Client: My target is the ribonuclease P protein component from Candidatus Amoebophilus, part of the enzyme that trims precursor tRNAs.

Its sequence is: MRHTFKAYERLKSEKLIQQLFEQGKMVRDLYPLRLIYLPCNKNIISHHQVLFSVPKKKVKHAVDRNAIKRKMREAYRLHKHLLISRPANPIYFLLAYVYVANDQTTNFEIIQKKVLKGIQQINNVLSRVHF

My starting design, a 65-residue minibinder, is: MDLDFDFDEKLKKDIKKVAKESEMDDEAFKVGVKVAKSYYKRHGKEELNKFLYDLFSAVAEYFDQ

What is the site like?

Consultant: It spans helices, strands and loops of the target. Hydrophobic residues such as Ile17, Phe21 and Leu51 lie among charged ones, including Arg34, Lys56, Lys57 and Lys69. All structures and outcomes here are computed, not measured, and may be mistaken.

Client: The first trial is D54S. The binder's Asp54, in helix 3, forms a salt bridge with target Arg34. Is the edit predicted to strengthen or weaken binding?

Consultant: Neither; predicted binding stays about the same. Ser54 hydrogen-bonds to Arg34, which may make up for the lost charge pair. The starting design remains the template, meaning the best design so far, on which each edit is made.

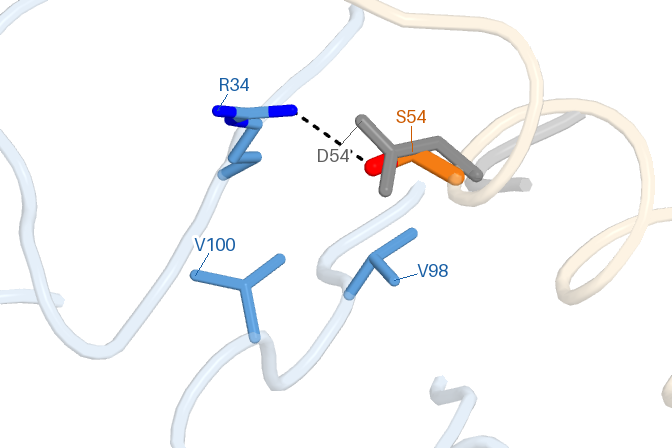
D54S near target Arg34, Val98 and Val100, with the old side chain gray, the new one orange and target residues blue. Each close-up shows one of several predicted models, with close polar atoms joined by dashes; the description keeps to bonds found in a majority of the models.

Client: In binder helix 2, Lys34 rests against target Gln18. Does K34Y improve predicted recognition?

Consultant: No, predicted recognition worsens sharply, and Lys34 stays. The variant cannot be placed reliably on the target, so there are no contacts to explain why.

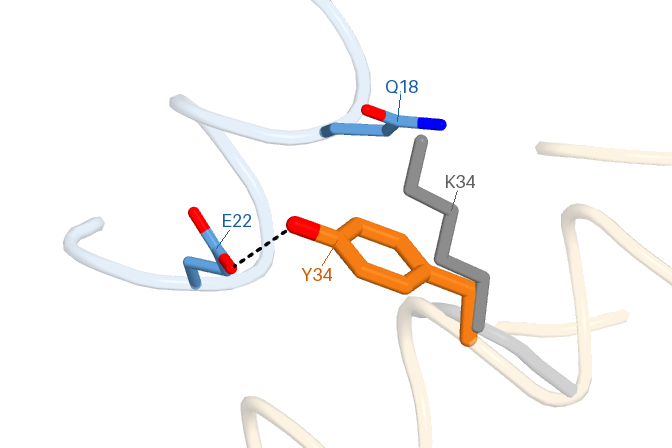
K34Y beside target Gln18 and Glu22.

Client: Tyr62, in binder helix 3, touches target Lys12, Ser13, Glu14 and Ile17 and hydrogen-bonds to the Glu14 backbone. Is Y62L expected to bind better?

Consultant: Yes, predicted binding goes up greatly, and Y62L enters the template. Leu62 keeps Lys12, Glu14 and Ile17 as neighbours without the hydrogen bond. Elsewhere, binder Tyr39 meets target Phe21, binder Ser38 shifts from target Glu22 to Gln18, and binder Gln65 loses its bond to the target's Leu11 backbone. Leucine may fit here better than an aromatic ring, letting helix 2 settle differently.

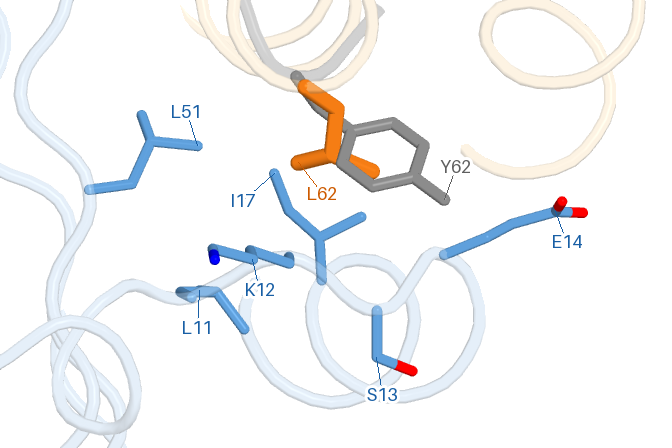
Y62L among target Lys12, Ser13, Glu14 and Ile17.

Client: L62V shortens that leucine, which lies against target Lys12, Glu14 and Ile17. Does predicted binding strengthen or weaken?

Consultant: It is predicted to weaken, so Leu62 stays. Val62 still touches Lys12 and Ile17 but loses Glu14. Valine is probably too short to fill the space, and it is also less suited to a helix.

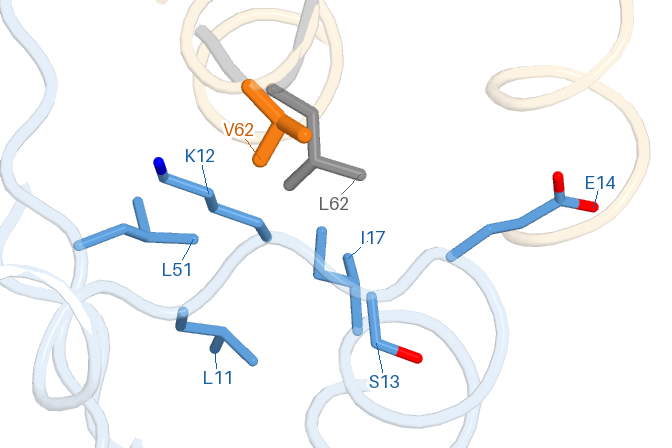
L62V with target Lys12, Glu14 and Ile17.

Client: L62F puts a ring in place of the same leucine. Does computed recognition improve?

Consultant: No, computed recognition is far worse, and the template keeps leucine. Phe62 retains leucine's partners and adds target Leu11, Ser13 and Leu51, while binder Gln65 regains its bond to Leu11. This resembles the tyrosine arrangement, suggesting that a ring touches more of the target yet seats the binder less well.

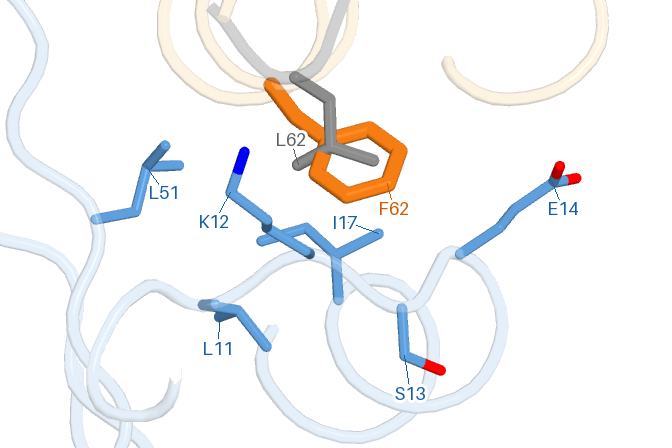
L62F amid target Leu11, Lys12, Ser13, Glu14, Ile17 and Leu51.

Client: Glu61, in binder helix 3, lies along target Leu51, Phe52 and Ser53 and forms a salt bridge with Lys69. Is E61L expected to bind better?

Consultant: No, it is predicted to bind far worse, so Glu61 stays. No dependable bound arrangement emerges. Leucine cannot pair with the lysine's charge, which is a plausible cause.

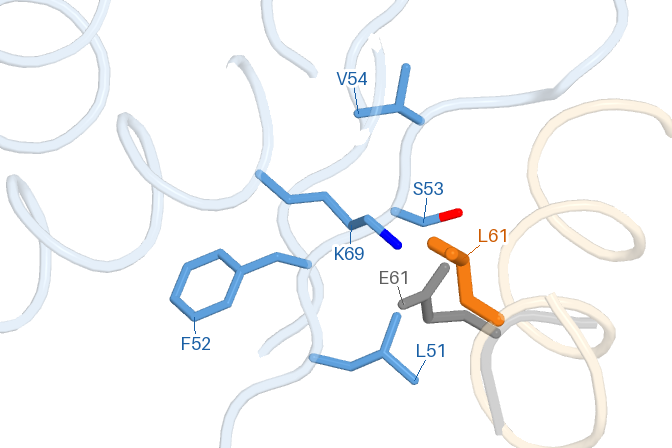
E61L overlaid on the earlier design's pose, near target Leu51, Phe52, Ser53 and Lys69.

Client: Leu55, also in binder helix 3, sits against target Phe21. Is L55Y predicted to strengthen or weaken binding?

Consultant: It is predicted to weaken it greatly, and the edit is dropped. The variant's position on the target is uncertain. Perhaps the space beside Phe21 needs a compact, nonpolar side chain, whereas tyrosine is bulky and carries a hydroxyl.

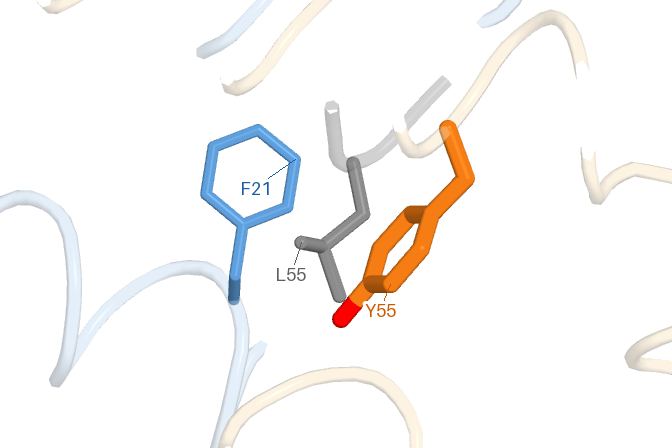
L55Y next to target Phe21.

Client: Phe51, in the same binder helix, contacts target Met26 and Arg34. Does F51H improve modelled recognition?

Consultant: No, modelled recognition worsens, so Phe51 remains. His51 keeps Met26 but loses Arg34, and binder Lys34 leaves target Gln18. The smaller, more polar ring probably covers the arginine less well.

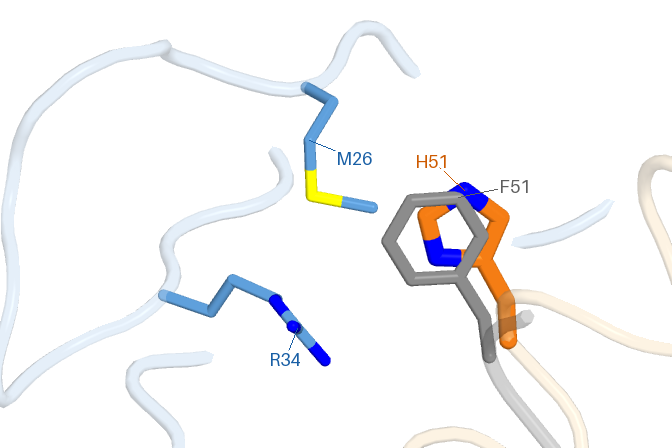
F51H with target Met26 and Arg34.

Client: L55D makes the binder's leucine beside target Phe21 acidic. Does predicted binding go up?

Consultant: No, predicted binding falls steeply, with no trustworthy placement of the binder. Leu55 stays. Burying a charge against a phenyl ring is generally costly, and together with tyrosine this suggests that both size and nonpolar character matter here.

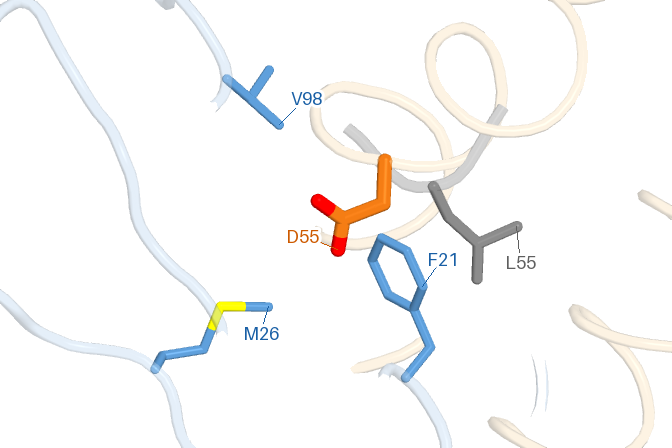
L55D overlaid on the earlier design's pose, near target Phe21, Met26 and Val98.

Client: Ser22, in binder helix 1, only grazes target Lys56. Is S22E predicted to strengthen or weaken binding?

Consultant: It is predicted to strengthen it, and S22E joins Y62L in the template. The binder's Glu22 lies against target Pro55 and Lys56 and hydrogen-bonds to the backbone of Lys56 and Lys57. Its longer reach likely brings a carboxylate to the backbone NH groups of this basic loop. That seems to outweigh the packing lost between binder Lys34 and target Gln18, and between binder Glu61 and target Ser53 and Lys69.

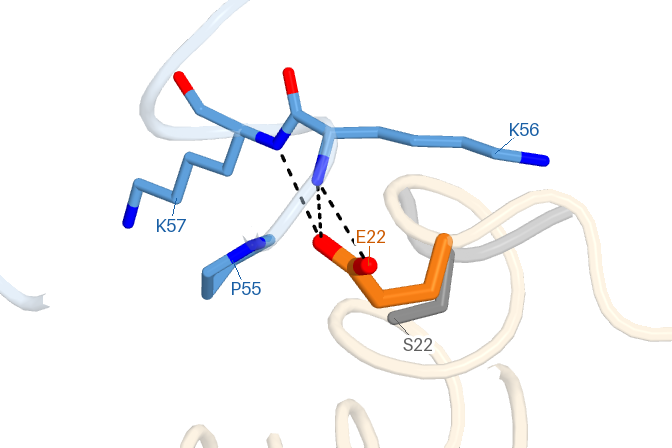
S22E beside target Pro55, Lys56 and Lys57.

Client: Glu47, in binder helix 3, has no lasting contact with the target. Does E47K improve predicted recognition?

Consultant: No; predicted recognition is essentially unaffected, and the template stands. Lys47 finds no stable partner either, probably being too distant for the charge reversal to matter. Binder Leu62 loses touch with target Glu14 at no evident cost.

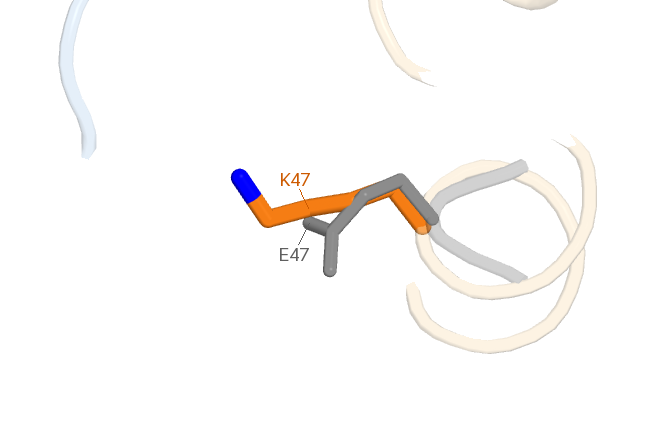
E47K, with no target residue near enough to draw.

Client: Ser57, in binder helix 3, hydrogen-bonds to target Ser53 through both backbone and side chain, and touches Pro55. Is S57A expected to bind better?

Consultant: No, predicted binding stays about the same, and Ser57 is kept. Ala57 preserves the backbone bond and the Pro55 contact, while binder Glu61 again meets target Ser53. The hydroxyl appears dispensable.

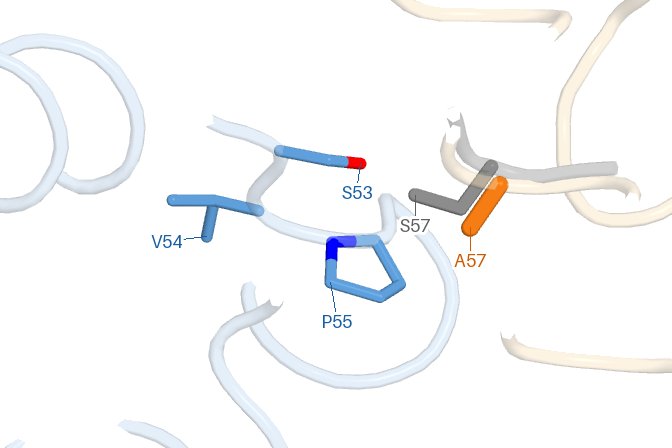
S57A with target Ser53, Val54 and Pro55.

Client: S57I enlarges that serine beside target Ser53 and Pro55. Is computed binding stronger or weaker?

Consultant: Computed binding is weaker, so the edit is set aside. Ile57 keeps the backbone bond and Pro55 and adds target Val98. Among other shifts, binder Phe51 stops packing against target Arg34, and binder Tyr53 moves its packing from target Lys57 to Pro55. Branching close to the backbone may crowd this spot and disturb the neighbours.

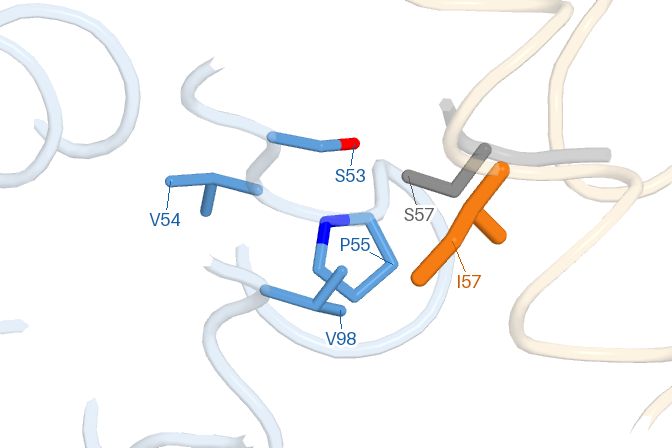
S57I near target Ser53, Pro55 and Val98.

Client: Arg42, in binder helix 2, leans on the target's Glu22. Does R42K improve predicted recognition?

Consultant: No; predicted recognition is much the same, and Arg42 stays. Lys42 touches the same glutamate, and binder Leu62 picks up target Leu11. Either long, positive side chain seems to serve.

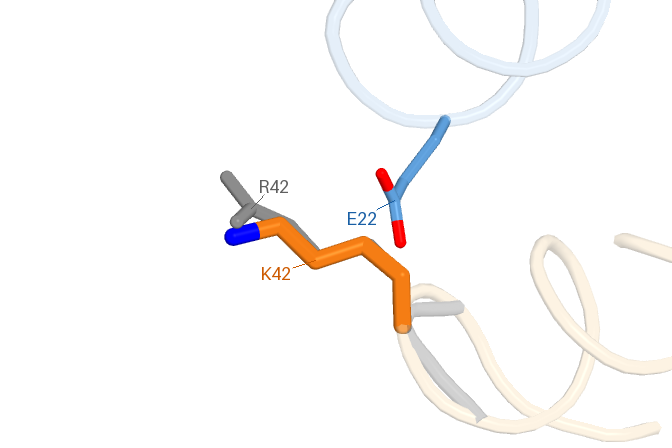
R42K beside the target's Glu22.

Client: S57Q again replaces the binder serine that meets target Ser53 and Pro55. Is it expected to bind better?

Consultant: No, predicted binding is about level, so the template is unchanged. Gln57 keeps serine's interactions, adds hydrogen bonds to the backbone of target Ser53 and Tyr99, and touches Val54. The cost of ordering and desolvating glutamine may cancel those gains. That it fits at all suggests isoleucine's trouble is shape more than size.

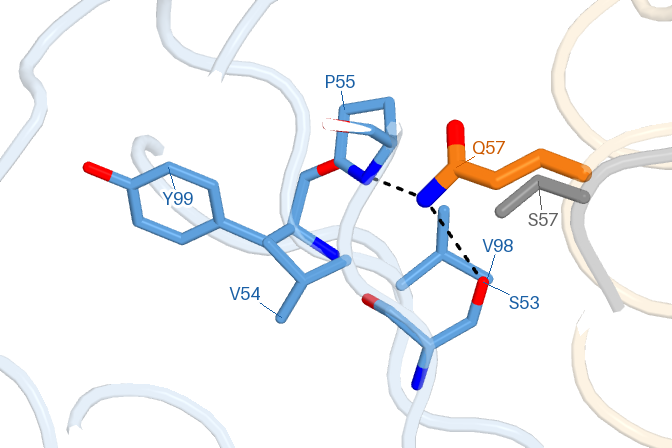
S57Q among target Ser53, Val54, Pro55 and Tyr99.

Client: Glu23, in a binder loop, forms a salt bridge with target Lys56. Is E23D predicted to strengthen or weaken binding?

Consultant: Neither; predicted binding hardly moves, and Glu23 stays. Asp23 keeps the salt bridge, so the extra length seems unnecessary. Elsewhere, binder Leu62 gains target Leu11 and Leu51, while binder Glu27 approaches the like-charged target Glu14.

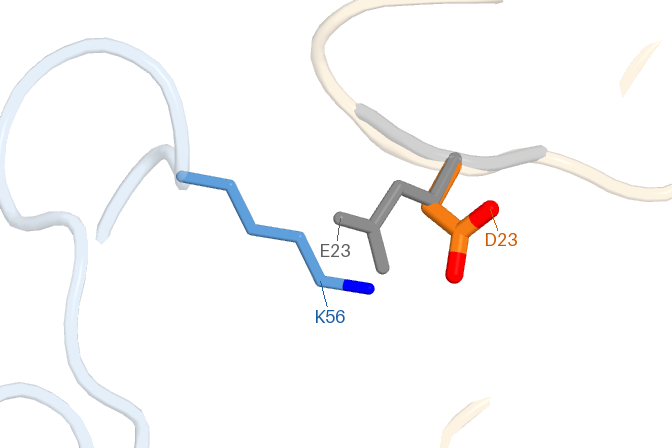
E23D next to target Lys56.

Client: Which design is best overall?

Consultant: The one carrying Y62L and S22E. It is predicted to bind far better than the start, and its interface is modelled with confidence.

Its sequence is: MDLDFDFDEKLKKDIKKVAKEEEMDDEAFKVGVKVAKSYYKRHGKEELNKFLYDLFSAVAELFDQ

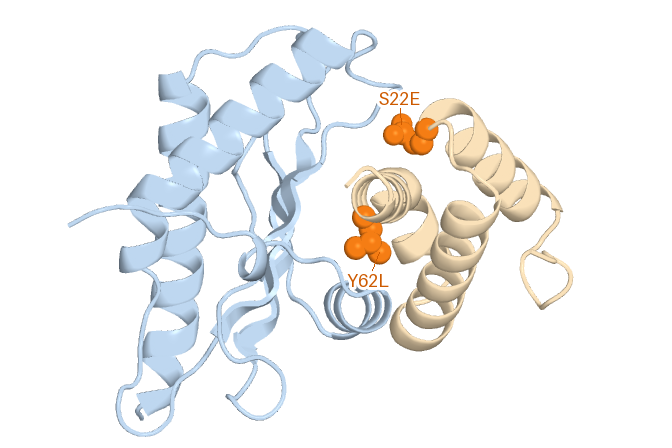
The whole final complex, with the target pale blue, the binder pale orange and side chains that differ from the start as orange spheres.

Client: What does this target want from a binder?

Consultant: The predictions favor well-fitted nonpolar side chains along binder helix 3: Phe51 against target Met26 and Arg34, Leu55 against target Phe21, and Leu62 against the target's Lys12 to Glu14 stretch. They also favor acids facing the target's basic regions, with binder Glu61 pairing with Lys69 and binder Glu22 reaching the backbone of Lys56 and Lys57. Binder positions 23, 42, 47 and 54 tolerate the edits tried, and position 57 accepts serine, alanine or glutamine.

In the binder, the predictions argue against aromatic rings or valine at 62, tyrosine or aspartate at 55, leucine at 61, histidine at 51, isoleucine at 57 and tyrosine at 34. They favor matching each spot's shape and charge over simply adding contacts.